Mutations in a nanobody designed against a Malassezia Roadblock/LAMTOR2 domain-containing protein

The target is a Roadblock/LAMTOR2 domain-containing protein from Malassezia, possibly represented here by a single domain.

Target sequence: MASAVPRPGEAPDEAVQILAHLTQHRQVRGCVTLTTDGRVLWSGGAAFVAGEGEATDALERVVQFVRDMLDVVTRHVDEVEADDELSLLRVRTKKYELLVTPSQKYVLVVMQEPGSG

Starting nanobody, numbered sequentially rather than by an antibody scheme: QVQLQESGGGLVQPGGSLRLSCAASGFTISGYDMGWFRQAPGKEREFVAASYSRNGYTNYADSVKGRFTISTDNAKNTVYLQMNSLNSGDTAVYYCAARRPVIGRKFREENVDYWGQGTQVTVSS

Modelled complex:
Amino acid sequence: MASAVPRPGEAPDEAVQILAHLTQHRQVRGCVTLTTDGRVLWSGGAAFVAGEGEATDALERVVQFVRDMLDVVTRHVDEVEADDELSLLRVRTKKYELLVTPSQKYVLVVMQEPGSG
Amino acid sequence: QVQLQESGGGLVQPGGSLRLSCAASGFTISGYDMGWFRQAPGKEREFVAASYSRNGYTNYADSVKGRFTISTDNAKNTVYLQMNSLNSGDTAVYYCAARRPVIGRKFREENVDYWGQGTQVTVSS
């Protein structure tokens, strides 16, 4: 049996579904949900899932990049202002944009076209 | 079945030092973020120090930075808090805490999975 491709309606959270629905649909290359310890729980979109449901090479590279960024930012975010916490990490490059939203339950990662908002 | 047992608390003079220990049973500390909190009389429990299992980073409250050092001994399944240059503001019950890693979220009271019973530290002239 081939690896399951995420089905419509199996998005990780209502808030994530709303964000993905509202404005970024055509600009979104893929989404990843990480468990609290940083492992892939769910992935979707052509950037991360190939035609047979297999993870693309980009998936692991992006996930590792996200894990490393979160480690550094979390360590230092409250050195600017005390008792602060990261709510959104946005990285825009010439070729893509990542939106990273950590929470107590999971980490949402959206990979989209640069400048999509 | 899971237990965190603090020890090493006591009475100490200003400027003195203490080392707190927290022996864990029922789980292996190498897979957990380990930390210390404290609660002074009449105050809310506050964060003191954390050791993050994923990357080995440590983090400290501003009030203790440079004076306190958290460390772990995986072979003994024990986390320590070395407290130097103690002052009256350090008087509190100190609690050992453990959580499964939560990437992107700092070690805070609301994400603690296991608490110790606490050990009293008293700094008096």
């Amino acid at each position: 049996m081939a690896s399951a491709v995420p089905r419509p309606g199996e998005a990780p959270d209502e808030a994530v579904q709303i964000l993905a629905h509202l404005t970024q649909h055509r600009q979104v290359r893929g989404c990843v949900t990480l468990t609290t310890d940083g492992r892939v729980l769910w992935s979707g979109g052509a950037a991360f899932v190939a035609g047979e449901g297999e993870a693309t090479d980009a998936l692991e590279r992006v996930v590792q990049f996200v894990r490393d960024m979160l480690d550094v930012v979390t360590r230092h975010v409250d050195e600017v202002e005390a008792d602060d916490e990261l709510s959104l990490l946005r990285v825009r490059t010439k070729k893509y944009e990542l939106l990273v939203t950590p929470s107590q339950k999971y980490v949402l990662v959206v990979m989209q076209e640069p400048g999509s908002g | 079945q899971v237990q965190l047992q603090e020890s090493g608390g006591g009475l100490v003079q200003p400027g003195g030092s203490l080392r707190l220990s927290c022996a864990a049973s029922g789980f292996t500390i190498s897979g957990y973020d380990m930390g210390w909190f404290r609660q002074a009389p009449g105050k809310e429990r506050e964060f003191v120090a954390a050791s993050y299992s994923r990357n080995g980073y440590t983090n400290y409250a501003d009030s203790v930075k440079g004076r306190f050092t958290i460390s772990t001994d995986n072979a003994k399944n024990t986390v320590y808090l070395q407290m130097n240059s103690l002052n009256s503001g350090d008087t509190a019950v100190y609690y050992c805490a453990a959580r499964r890693p939560v990437i992107g979220r700092k070690f805070r009271e609301e994400n603690v999975d296991y608490w110790g019973q606490g050990t009293q530290v008293t700094v008096s002239s």

All structures and binding outcomes are computational predictions, and none has been checked by experiment.

1. The starting nanobody serves as the reference for R54D/N55W/Y57H/P101N. In CDR2, R54 forms a salt bridge with target D71 while lying against the like-charged R67, N55 grazes D71, and Y57 rests on D71 and R75. In CDR3, P101 brushes target T36 and D37. The candidate is predicted to bind worse and cannot be placed reliably on the target. An aspartate near D71 may be repelled, but any of the four mutations could be responsible.

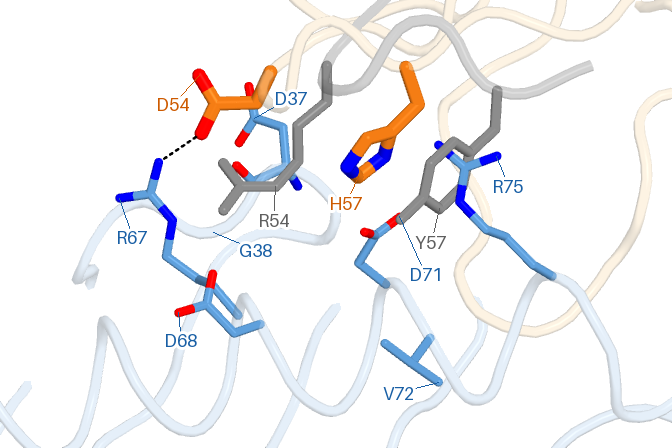
R54D and Y57H near target R67, D71 and R75, with old side chains in gray, new ones in orange and target residues in blue. These views use one predicted model apiece and draw its polar contacts as dashes; the text follows the consensus of the predictions, so the two can differ.

2. R54S/T58S/V102N/K106G also replaces the arginine paired with target D71. Binder T58 lightly touches target R75, V102 meets T36 and Q104, and K106 makes a salt bridge with D78 and a backbone hydrogen bond to E85. Predicted binding is worse, again without a dependable binding geometry. Removing two salt-bridging side chains is a plausible cause, although the effects cannot be separated.

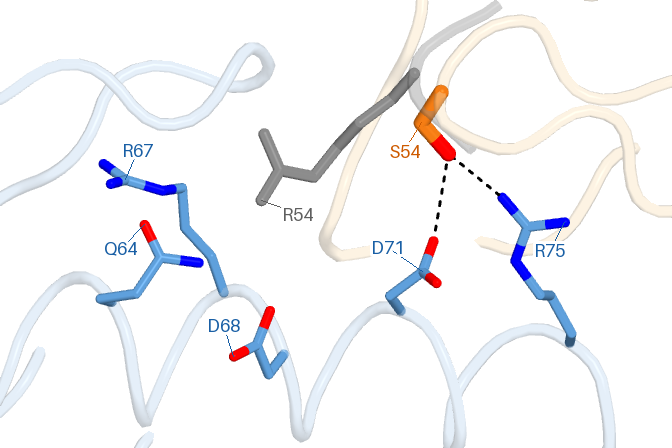
R54S near target Q64, R67, D68 and D71.

3. The next candidate is R54Y/V102K/I103L/R105L. Besides R54 and V102, it replaces I103, which lies among target T36, G38, R67 and L70, and R105, which pairs with target E85 and touches P102 and S103. It is predicted to bind better and becomes the reference. Binder Y54 hydrogen-bonds to target Q64 and D68 and lies against R67 and D71, while K102 touches T36. L103 keeps the backbone hydrogen bond to target T36 and contacts D37, R67 and L70, and L105 covers P102, S103 and Q104. Tyrosine may help by offering polar contacts without a positive charge beside R67, though the gain belongs to the set.

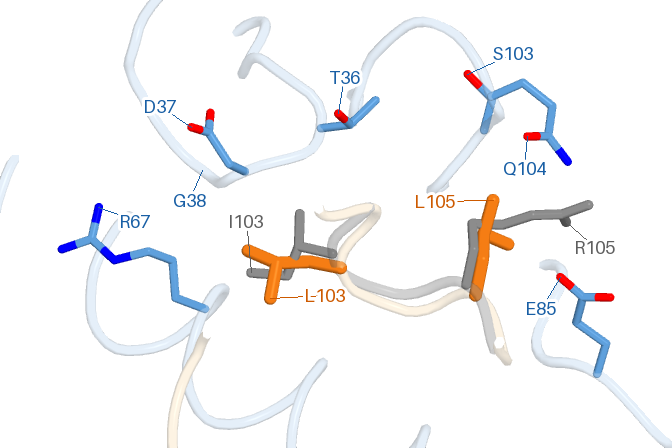
I103L and R105L near target T36, D37, R67, E85, S103 and Q104.

4. L103T alters only the leucine that rests against target D37, R67 and L70. The candidate is predicted to bind far worse, and its position on the target is uncertain. Threonine is shorter, polar and branched near the backbone, so it probably cannot supply the same hydrophobic contact.

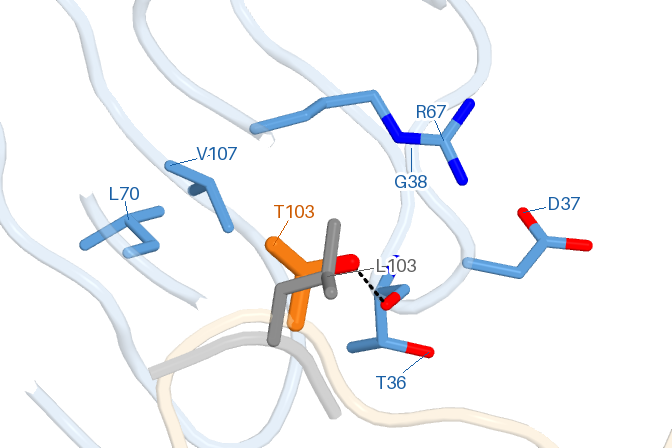
L103T near target T36, D37, R67 and L70.

5. N55S shortens a CDR2 residue that only grazes target D71 and R75. Better binding is predicted, and the reference now includes S55. The serine hydrogen-bonds to both target residues, suggesting that its small hydroxyl side chain fits where the longer amide makes little contact.

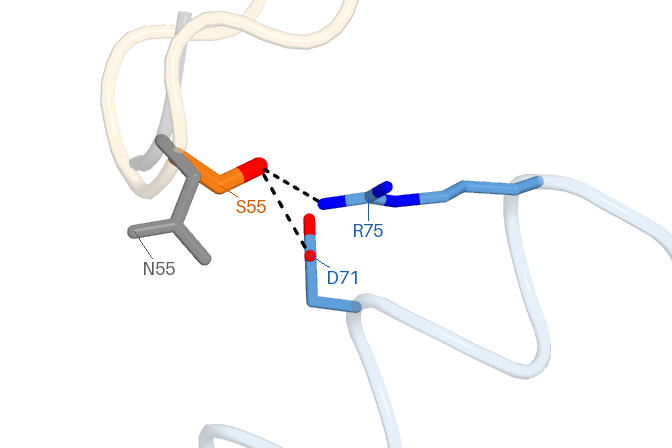
N55S near target D71 and R75.

6. L103I restores the starting residue in place of the leucine beside target D37, R67 and L70. This candidate is predicted to bind worse. Isoleucine touches the same residues and keeps the backbone hydrogen bond to T36, so the contacts do not explain the difference. Like threonine, it branches at the first side-chain carbon, a shape that may suit this site less well.

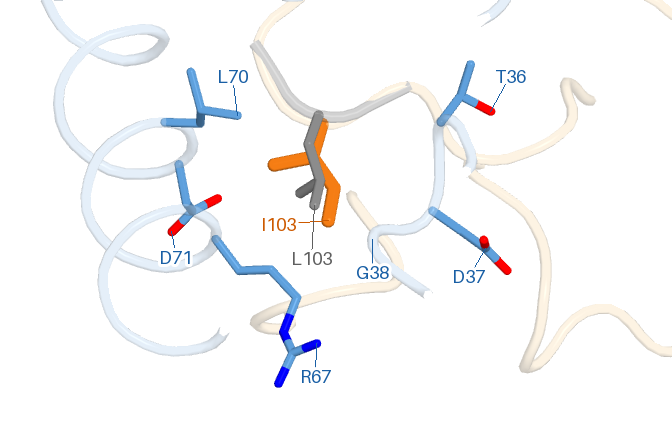
L103I near target T36, D37, R67 and L70.

7. Y54R/Y57R/L103I/L105R combines three reversions with a new arginine. In the reference, Y54 hydrogen-bonds to target Q64 and D68, Y57 leans on R75, L103 meets D37, R67 and L70, and L105 touches E85 and P102 to Q104. The prediction is for far worse binding, with no trustworthy arrangement of the complex. L103I is already unfavorable alone, and arginines near target R67 and R75 may add repulsion.

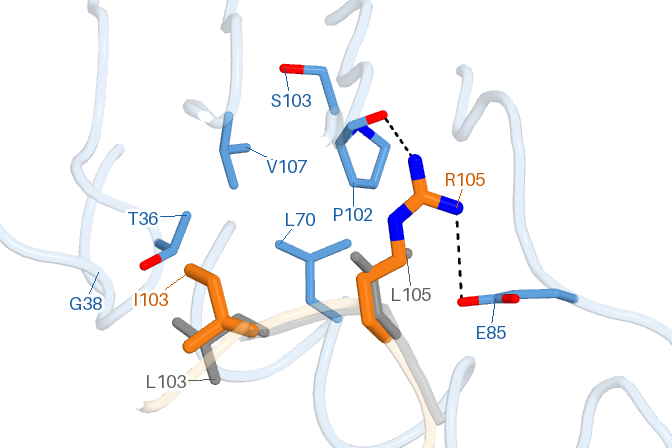
L103I and L105R near target T36, L70, E85, P102 and S103.

8. L105P exchanges the leucine lying across target E85, P102, S103 and Q104. The nanobody is predicted to bind far worse and has no well-defined placement. Proline has less reach and restricts the backbone, which could distort CDR3 next to binder G104, whose backbone hydrogen-bonds to target T74.

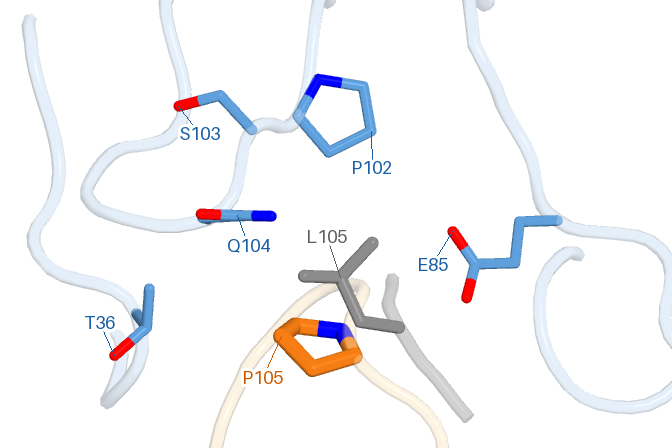
L105P near target E85, P102, S103 and Q104.

9. P101Y replaces a proline that touches target D37 and hydrogen-bonds through its backbone to T36. Far worse binding is predicted. The tyrosine hydrogen-bonds to the backbone of D37, but the bond to T36 disappears. Binder R100 gains a salt bridge with D37 while approaching the like-charged target R39, and binder L105 and R108 lose contacts with target E85 and D84, respectively. Proline probably holds the loop in a useful shape, whose loss the new bonds do not offset.

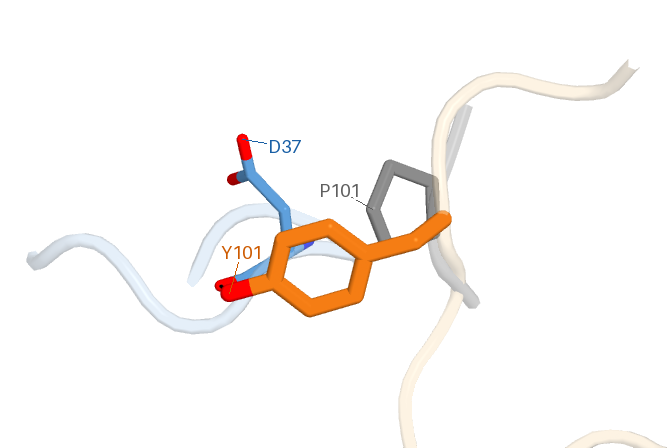
P101Y near target D37.

10. K102V reverts the lysine that touches target T36. Predicted binding is essentially unchanged, so the reference keeps K102. Valine makes the same contact, and binder R108 loses its hydrogen bond to the backbone of target D84. The lysine's charge appears unimportant, and V102K probably contributes little to the gain of the third candidate.

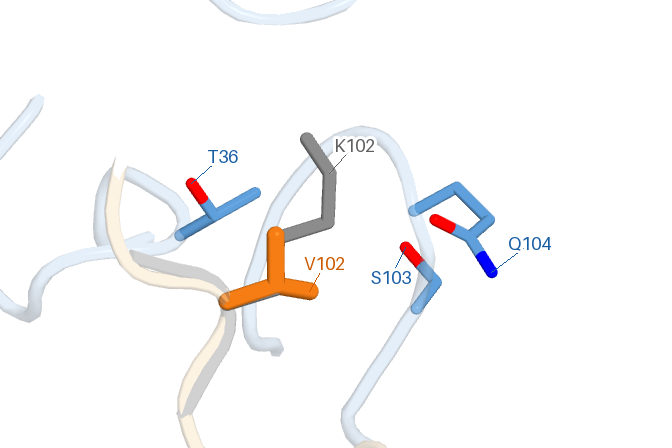
K102V near target T36, S103 and Q104.

11. Y57G removes the aromatic ring that leans on target R75. The candidate is predicted to bind better and takes over as the reference. Glycine hardly reaches R75, but binder Y52 now lies against it and N59 hydrogen-bonds to its backbone. Binder L105, K106 and R108 give up contacts with target E85, T74 and D84, respectively. Removing the ring may let its neighbors settle closer to the target helix.

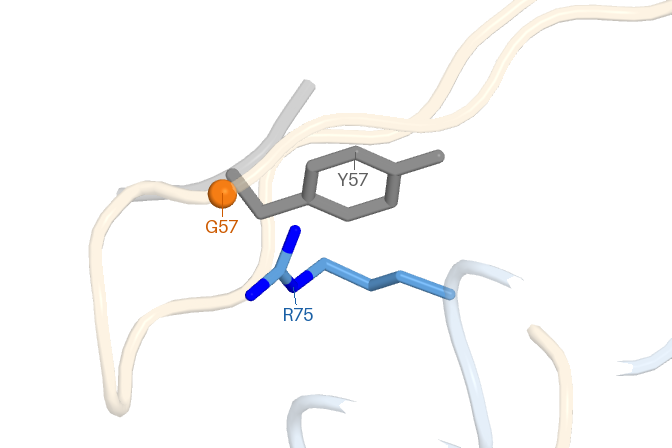
Y57G near target R75.

12. L105W enlarges the residue covering target P102, S103 and Q104. Binding is predicted to be far worse. Tryptophan hydrogen-bonds to the backbone of S103 and still touches Q104, but loses P102. Binder K106 also loses contact with target E85, while P101 gains a backbone hydrogen bond with D37. The ring system is probably too bulky to sit where leucine does.

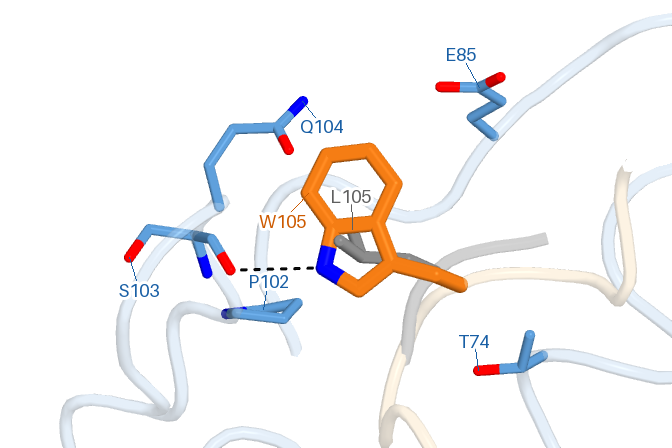
L105W near target E85, P102, S103 and Q104.

13. R100V changes a CDR3 arginine with no persistent target contact. The candidate is predicted to bind about as well as the reference and is not carried forward. Valine just brushes target T36, and binder L103 gains a contact with D71. Position 100 seems peripheral to the interface.

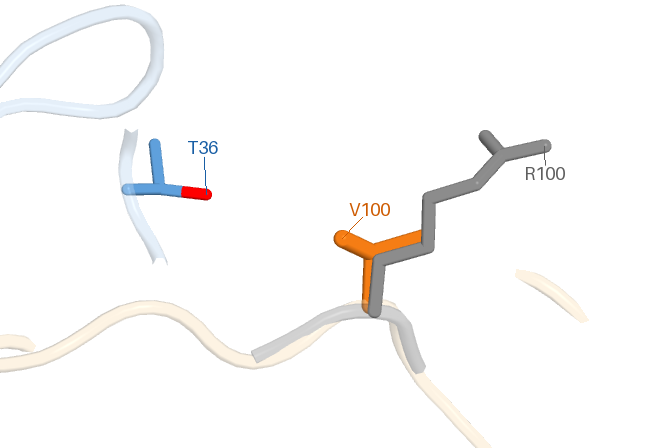
R100V near target T36.

14. F107L replaces another CDR3 residue that makes no lasting contact with the target. Little difference in binding is predicted, and F107 is retained. Leucine also stays clear of the target, which probably explains the tolerance, although binder K102 gains a hydrogen bond to the backbone of target Q104.

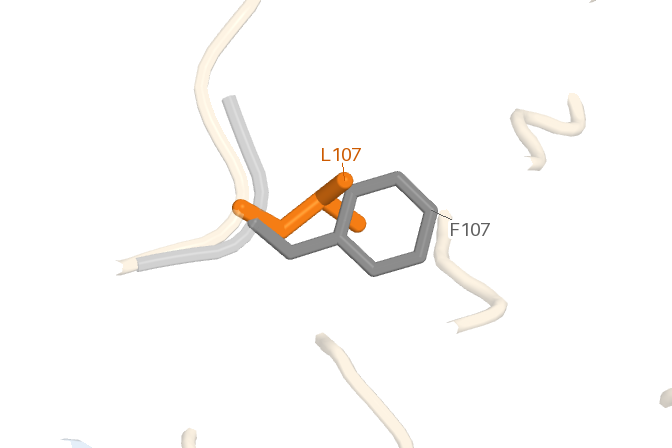
F107L, with no target residue close enough to be drawn.

15. S55Y/P101G/L105Y/N111G spans both loops. Binder S55 hydrogen-bonds to target D71, P101 engages T36 and D37, L105 covers P102 to Q104, and N111 skims Q104. This candidate is predicted to bind far worse, and the complex cannot be modelled with confidence. No single mutation can be blamed, but losing proline at 101 and placing an aromatic ring at 105 both resemble earlier unfavorable changes.

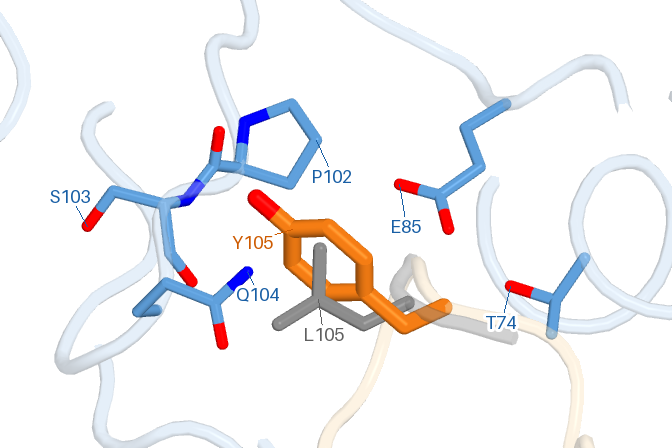
L105Y near target E85, P102, S103 and Q104.

The best design is the eleventh candidate, which carries R54Y/N55S/Y57G/V102K/I103L/R105L. It has a confidently modelled interface and is predicted to bind far better than the starting nanobody.

Its sequence is: QVQLQESGGGLVQPGGSLRLSCAASGFTISGYDMGWFRQAPGKEREFVAASYSYSGGTNYADSVKGRFTISTDNAKNTVYLQMNSLNSGDTAVYYCAARRPKLGLKFREENVDYWGQGTQVTVSS

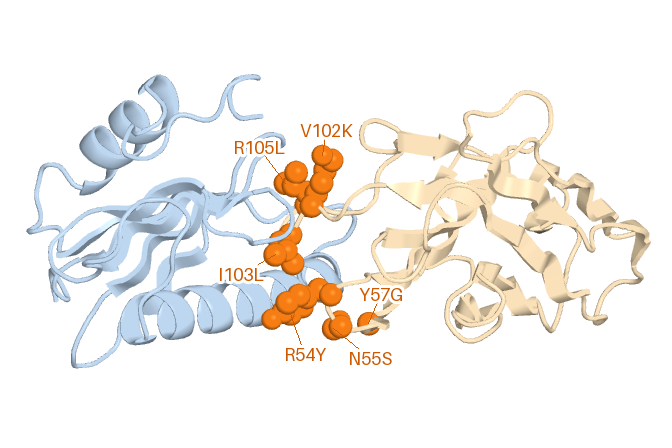
The whole final complex, with the target in pale blue, the binder in pale orange and side chains that differ from the start as orange spheres.

Against this target, the predictions favor a CDR3 with proline at 101 and leucines at 103 and 105. Binder L103 fits against target D37, R67 and L70, and L105 against P102 to Q104, while the backbone at binder positions 101, 103 and 104 hydrogen-bonds to target T36 and T74. Binder K106 and R108 supply positive charge to target D78 and E85, although neither is tested alone. Positions 100, 102 and 107 tolerate the substitutions tried individually.

Along the target helix, the favored CDR2 has a small hydroxyl side chain at 55 for D71 and glycine at 57, with binder Y52 and N59 meeting R75. Tyrosine at 54 reaches target Q64 and D68, though its benefit is never isolated. The predictions argue against threonine or isoleucine at 103, proline or a bulky aromatic at 105, and replacing P101, even when the replacement adds a hydrogen bond.